# Side-chain replacements in a minibinder against the mercuric resistance operon regulatory protein

The target is the bacterial mercuric resistance operon regulatory protein.

Target sequence: MSEYTIGQAARAAGVNVETLRYYERRGLMPEPPRSRGNYRLYPEDSVRIVRFVKRAQELGFTLNEIRELLTLRSGGDEVRCADVRAQASLKLRDIERKIRSLQTIRKALSQLVTQCSGSGPVAACPILEALEPENGE

Starting binder: GPDDEEDQREITGAAFSVLDVARDNPILALELVADHAADMTPDMRRRFIELLERQLRARGEDELARQVQ

A model of the two together, with the target as the first chain:
């Protein structure tokens, strides 16, 4: 089984050394054994865990959610894919809600930009007019 | 002291985790900042944001640096 120094493990996982140490301190992976020279030696499975954590963060999972995913990953025969799917489904719904919110904003701003020719005095700008406080409403 | 040094390690690790994962994705970066900051004291959070901002500006990510404030 391959063993890595901290620098080799960070490079293999595509993260800074500080990130790798942080994941360890946050309890996402066990502290590795030390060599005779008293430096950390990371087994290959540690690199796989760091890559897993990084990819889960890229999908928007929080560290607490990732800790739950790692528990499921390690849970043996009693853990079902349905348990993992449930966690991923919650994240997907959250992401879909955010996309809809951003699309609403994009549509509103696009309509304002479309109303403006880009010429003429600022006093006649429809974008600025739409942003002015409403009087009496 | 030893508590301040541990705080600095936490702050540094959180900042580089954001940089490794979401440097080029501002929406994700802001969400990750909030996730990491959830376990920080107000002083730690301020120091975390300051470090992250400096690292982003050093990498030419001025707009994202402004947004993480």
């Amino acid at each position: 089984m391959s063993e890595y120094t901290i620098g080799q493990a960070a490079r293999a996982a595509g993260v800074n050394v500080e990130t790798l140490r942080y994941y360890e301190r946050r309890g996402l992976m066990p502290e590795p054994p030390r060599s005779r020279g008293n430096y950390r030696l990371y087994p290959e499975d540690s690199v796989r865990i760091v890559r897993f954590v990084k990819r889960a963060q890229e999908l928007g999972f929080t560290l607490n959610e990732i800790r739950e995913l790692l528990t499921l990953r390690s849970g043996g025969d009693e853990v079902r894919c349905a348990d993992v799917r449930a966690q991923a489904s919650l994240k997907l719904r959250d992401i879909e809600r955010k996309i809809r919110s951003l699309q609403t904003i994009r549509k509103a701003l696009s309509q304002l930009v479309t109303q403006c020719s880009g010429s003429g005095p600022v006093a006649a700008c429809p974008i600025l007019e739409a942003l002015e406080p409403e009087n009496g409403e | 002291g030893p508590d301040d040094e541990e705080d600095q390690r936490e702050i540094t690790g959180a900042a580089f985790s954001v940089l490794d994962v979401a440097r080029d994705n501002p929406i994700l970066a802001l969400e990750l900042v909030a996730d990491h900051a959830a376990d920080m004291t107000p002083d730690m959070r301020r120091r975390f944001i300051e470090l992250l901002e400096r690292q982003l500006r050093a990498r030419g990510e001025d707009e994202l640096a402004r947004q993480v404030q």

All structures and outcomes below are computed predictions, not laboratory measurements.

1. Should E10D, S17N and E31M be adopted, the target is predicted to be held more tightly. In the binder's first helix, D10 keeps the salt bridge to target R25 but stops packing against target Y22. N17 also leaves Y22, retains hydrogen bonds to target T19 and Q57, and adds one to target Y23. In the second helix, M31 trades a salt bridge with target K98 for glancing contact with target G60, I95 and K98. No single replacement can be credited, and all three enter the working design.

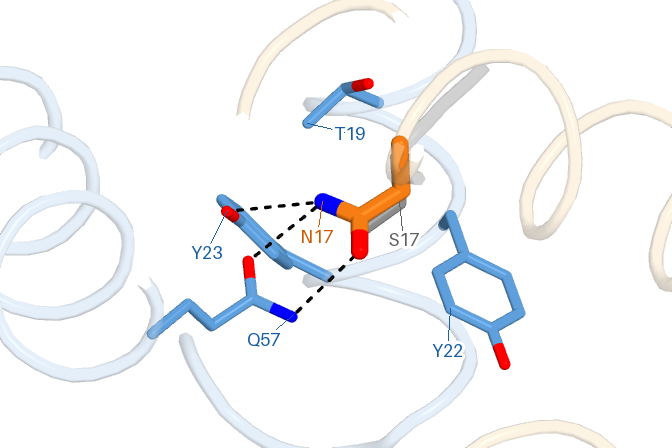
S17N beside target T19, Y22, Y23 and Q57, with the old side chain in gray, the new one in orange and target residues in blue. Dashes in these pictures mark polar contacts in a single prediction; the description keeps to bonds found in a majority of the models.

2. With A14L, predicted binding falls steeply. A14, in the first helix, lies against target Y22, and the leucine mutant cannot be placed on the target reliably. There may be too little room for a larger side chain. Alanine stays.

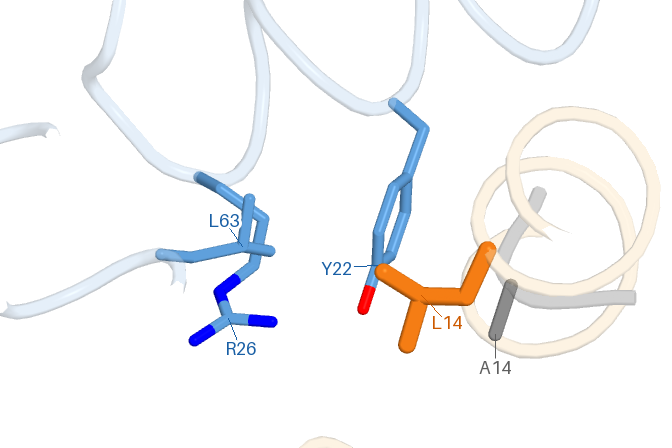
A14L laid onto the earlier pose, with target Y22, R26 and L63.

3. D10E, N17A and V21N on the binder put predicted binding far below that of the working design. E10 packs against target Y22 and shifts its salt bridge from target R25 to R26. A17 touches Y22 but loses the hydrogen bonds to target T19, Y23 and Q57. N21 gives up valine's packing against target Q57 and E58. Either loss could matter, and the set is dropped.

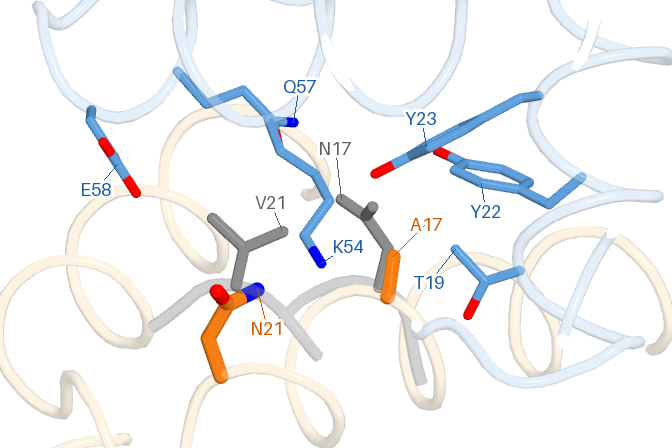
N17A and V21N with target T19, Y22, Y23, K54, Q57 and E58.

4. Introduced into the working design, D10M, F16P and V21A produce a large predicted loss in binding. No dependable pose emerges. Methionine cannot form the salt bridge to target R25, and alanine offers less surface to target Q57 and E58. Proline may distort the first helix where F16 packs against target E18 and hydrogen-bonds through its backbone to target T19. None is retained.

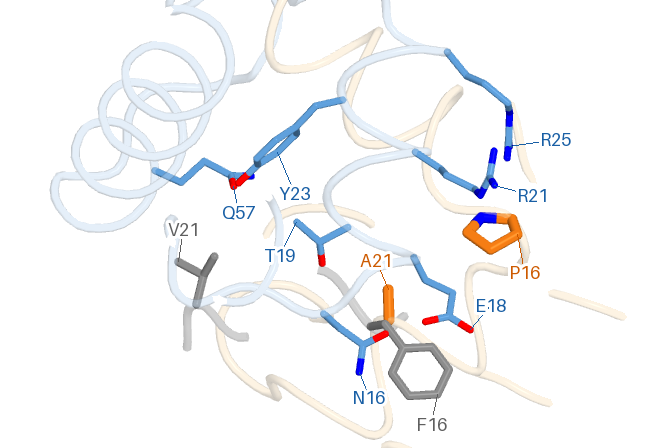
F16P and V21A laid onto the earlier pose, with target residues including N16, E18, T19 and Q57.

5. Should Q55E be adopted, the target is expected to be held much more weakly. Neither side chain at this third-helix position makes steady contact with the target, yet binder V21 loses its packing against target Q57 and E58. The contacts do not reveal why. Q55 stays.

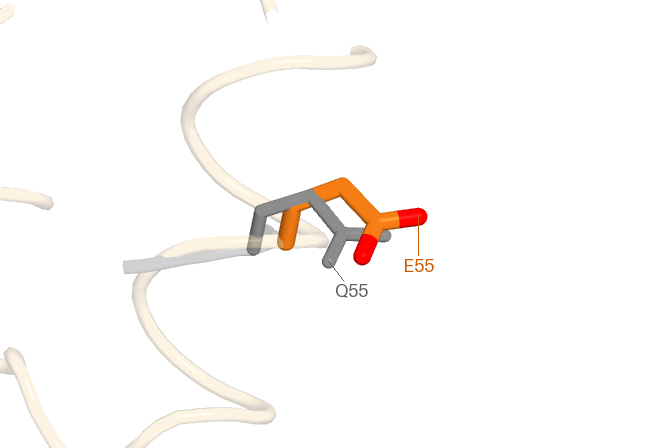
Q55E, with no target residue close enough to be drawn.

6. What V33M does to predicted binding is lower it sharply. This second-helix position has no steady target contact before or after, but binder D35 loses its hydrogen bond to the backbone of target L63. The longer side chain may disturb the binder's own packing. Valine is kept.

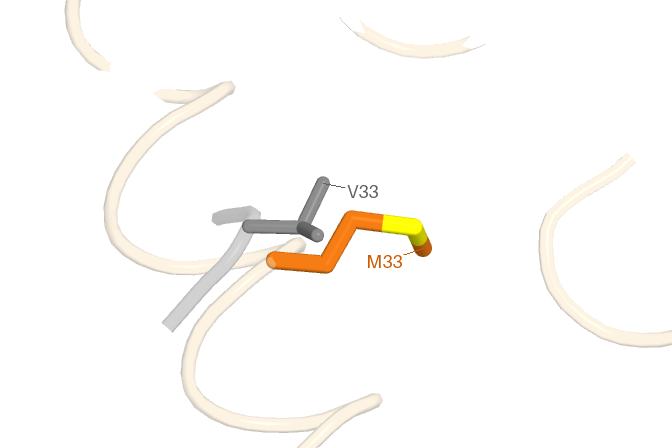
V33M, with no target residue near enough to show.

7. V21Y on the binder leaves predicted binding below that of the working design. Tyrosine keeps contact with target E58, gives up Q57, and reaches target K54, packing against it and hydrogen-bonding to its backbone. Binder D35 loses its bond to target L63, suggesting that the ring shifts the fit elsewhere. V21 remains.

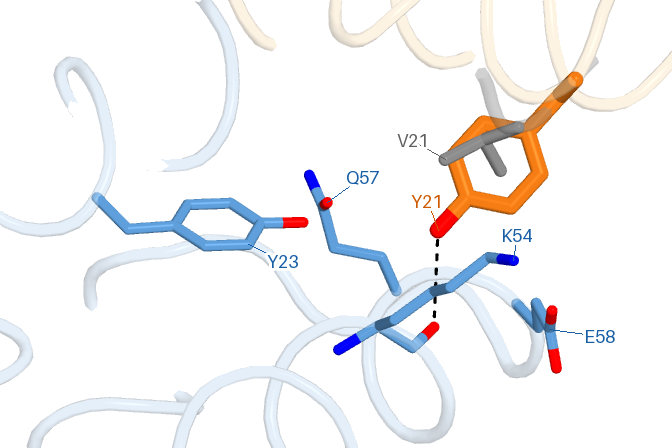
V21Y with target Y23, K54, Q57 and E58, the old binder laid onto the new pose.

8. Introduced into the working design, F16H produces a large loss in computed binding. Phenylalanine packs against target E18, whereas the histidine mutant has no reliable pose. A smaller, more polar ring probably covers this surface less well. F16 is retained.

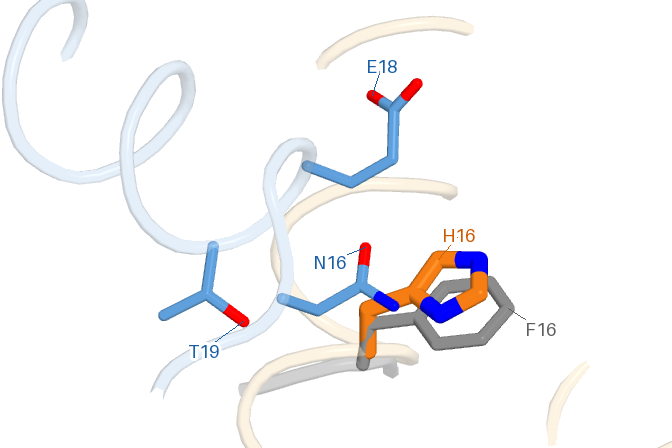
F16H beside target N16, E18 and T19.

9. Should L28Q, M31K and L32F be adopted, the modelled hold on the target becomes far weaker. In the working design's second helix, L28 and L32 rest on target E58 and Q57, and M31 grazes target K98. The mutant's placement is uncertain. Lost nonpolar surface at 28, charge repulsion at 31 and crowding at 32 are all plausible causes. The set is discarded.

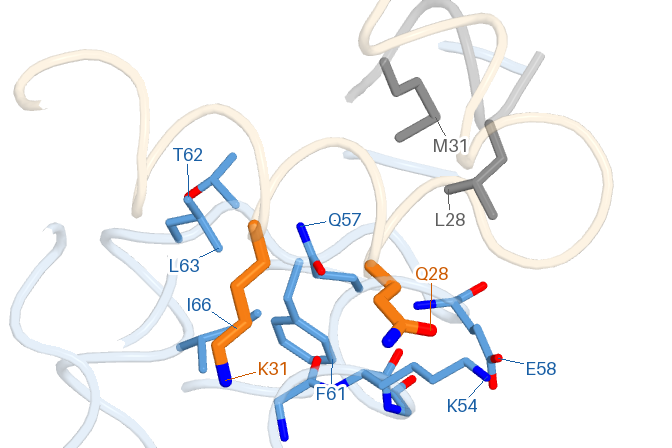
M31K and L28Q laid onto the earlier pose, with target residues including K54, Q57, E58 and T62.

10. With D20N, predicted binding drops steeply. D20, in the first helix, packs against target V15 and N16 and hydrogen-bonds to the N16 backbone and to target T19. Asparagine is similar in size but neutral, and yields no trustworthy pose. A carboxylate may be the better acceptor here, at the start of a target helix. D20 stays.

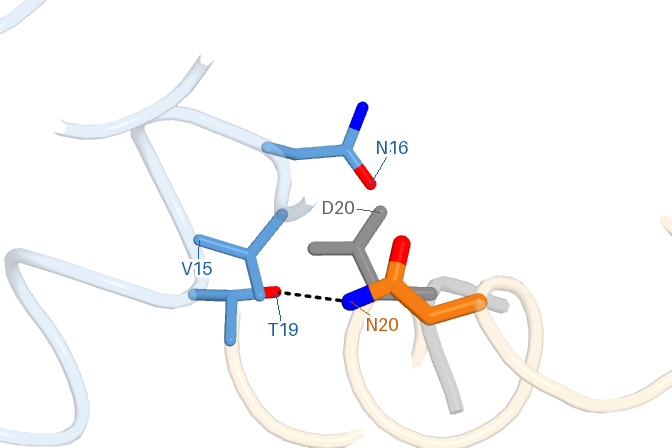
D20N with target V15, N16 and T19.

11. D20E on the binder puts computed binding far below that of the working design. Glutamate preserves the charge and the contacts with target V15, N16 and T19. However, binder F16 loses its backbone bond to T19, and binder V21 leaves target Q57 and E58. The extra methylene may displace the helix, so length appears to matter as well as charge. Aspartate is kept.

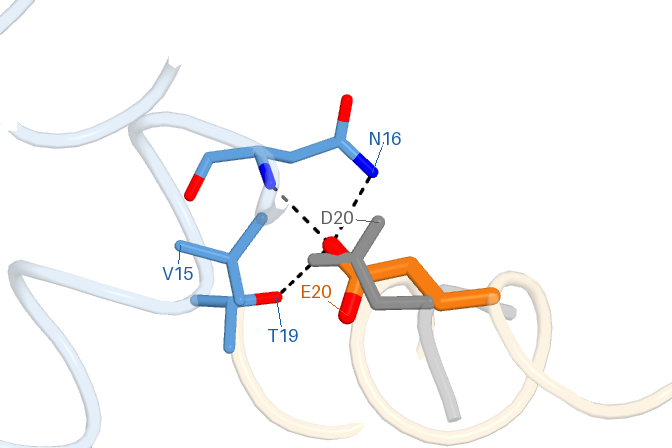
D20E with target V15, N16 and T19.

12. Introduced into the working design, L28Y produces a predicted loss in binding. Tyrosine moves from target E58 to Q57, packing against it and hydrogen-bonding to its backbone. Binder L32 loses Q57, and binder D35 loses its bond to target L63. The ring seems to gain its contacts at the expense of others along the second helix, and is not carried forward.

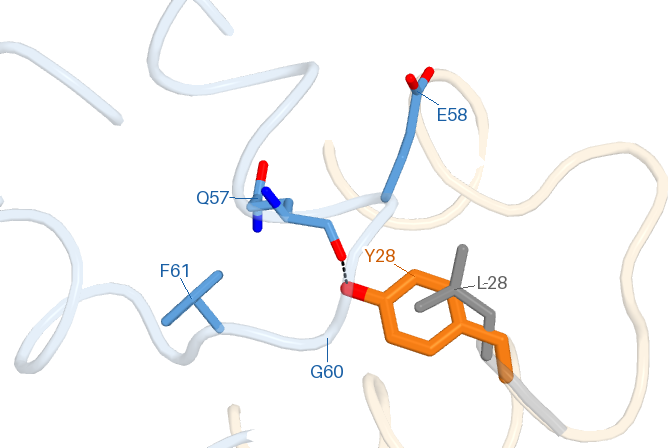
L28Y with target Q57, E58, G60 and F61.

13. Should A14I, N17S and D39Q be adopted, the target is expected to be held far less tightly. No reliable pose is found. Isoleucine adds bulk against target Y22, serine had no bond to target Y23 in the starting design, and glutamine lacks the charge that pairs binder D39 with target R26. Crowding at 14 would agree with A14L but is not isolated here. All three are dropped.

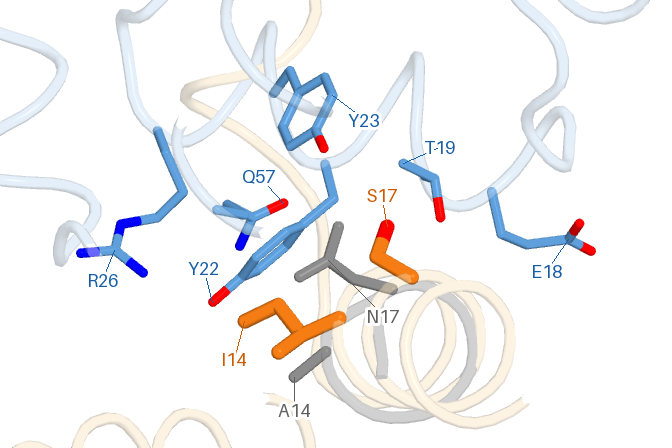
N17S and A14I laid onto the earlier pose, with target residues including T19, Y22, Y23 and Q57.

14. What D39E does to modelled binding is reduce it greatly. At this second-helix position, glutamate keeps the salt bridge to target R26 and adds a hydrogen bond to target N64, but binder V21 loses target Q57 and E58. The longer side chain may tilt the binder. D39 stays.

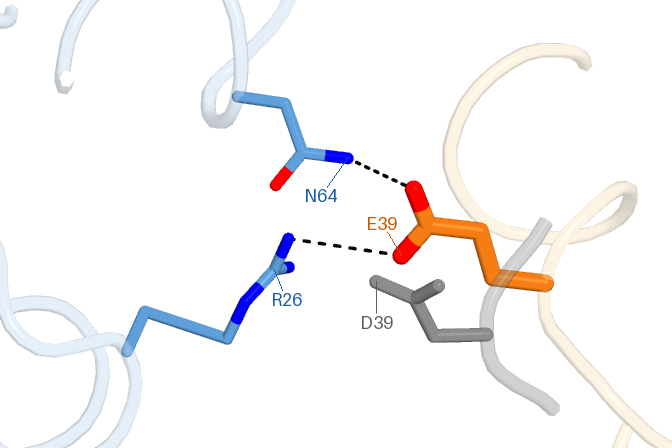
D39E with target R26 and N64.

15. E61K on the binder lifts predicted binding above that of the working design. This loop position makes no steady target contact with either charge. The only new interaction brings binder R23 near the like-charged target K54, so the contacts do not explain the gain. K61 joins the working design.

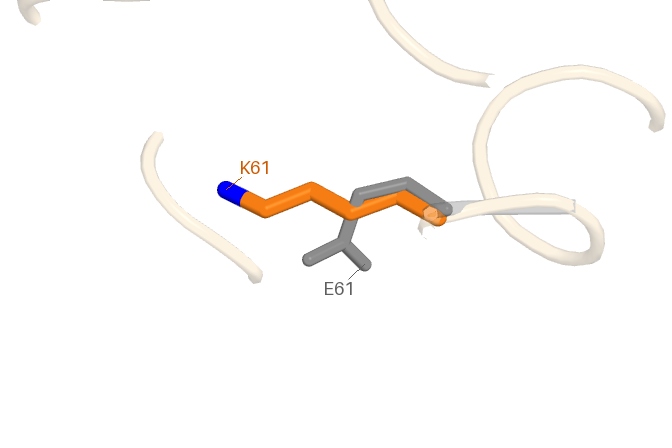
E61K, with no target residue close enough to appear.

16. Introduced into the working design, R23Q, L28H and D39S produce a loss in predicted binding. Q23, in a binder loop, removes the like-charge approach to target K54. H28 keeps target E58 and hydrogen-bonds to the backbone of target Q57, while binder L32 loses Q57, as it does with L28Y. S39 gives up the salt bridge to target R26. These losses may outweigh the gains, and the set is not kept.

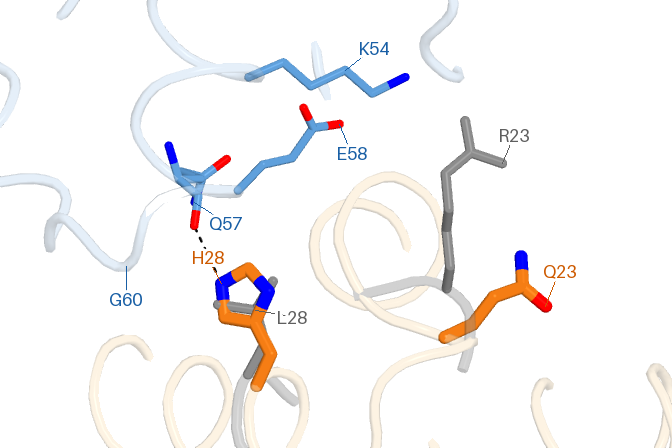
L28H and R23Q with target K54, Q57, E58 and G60.

17. Should D10N, G13Y and A14E be adopted, the predicted hold on the target is much weaker. N10 reduces the salt bridge with target R25 to a hydrogen bond. Where glycine only brushes the target, Y13 packs against target E18, R21, Y22 and R25. E14 hydrogen-bonds to Y22 and pairs with target R26. The added contacts do not explain the decline, though the lost charge or extra bulk might. None is retained.

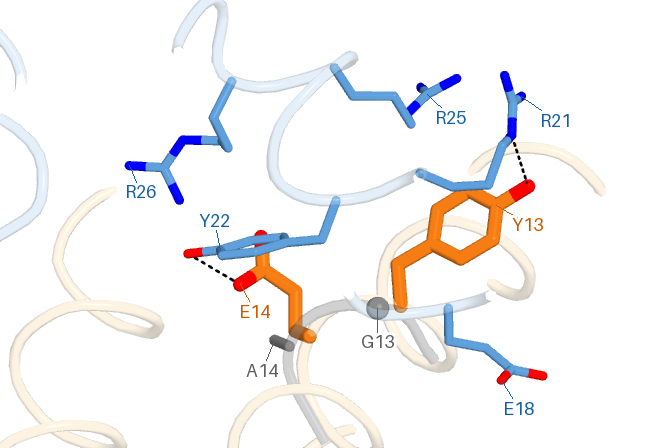
G13Y and A14E with target E18, R21, Y22, R25 and R26.

18. With R9Q, F16W and V21T, predicted binding goes down. In the first helix, Q9 replaces a like-charge approach to target R25 with a hydrogen bond, and W16 preserves phenylalanine's contacts. T21 keeps target Q57 but loses E58, a possible cause that is not tested alone. The working design is unchanged.

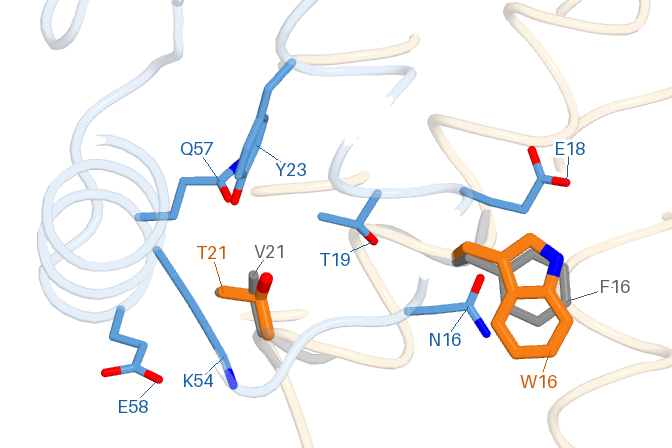
F16W and V21T with target residues including N16, E18, T19, Q57 and E58.

The best design overall is mutant 15, which carries E10D, S17N, E31M and E61K. Its modelled interface is confident, and it is predicted to bind far better than the starting binder.

Final binder: GPDDEEDQRDITGAAFNVLDVARDNPILALMLVADHAADMTPDMRRRFIELLERQLRARGKDELARQVQ

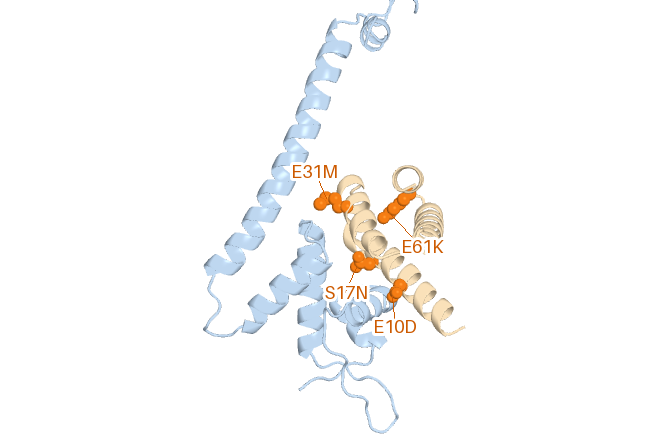
The final complex, with the target in pale blue, the binder in pale orange and side chains that differ from the start as orange spheres.

## What the predictions favor

The binder's first two helices carry the interface. In the first, the predictions favor aspartate at 20 against target V15, N16 and T19, a small residue at 14 against target Y22, phenylalanine at 16 against target E18, and compact valine at 21 against target Q57 and E58. D10, paired with target R25, and N17, bonded to target T19, Y23 and Q57, are supported only as part of a set with M31.

In the second helix, they favor leucine at 28 against target E58 and a short acid at 39 for target R26. L32 on target Q57, D35 at target T62 and L63, and H36 on target Y22 complete the modelled surface, though none is varied alone.

The predictions argue against lengthening the acids at 20 and 39, neutralizing 20, enlarging 14, or placing tyrosine at 21 or 28. New contacts often come with the loss of existing ones, particularly those of binder V21 and D35. Positions away from the interface also matter, with V33, Q55 and K61 each preferred over the alternative tried.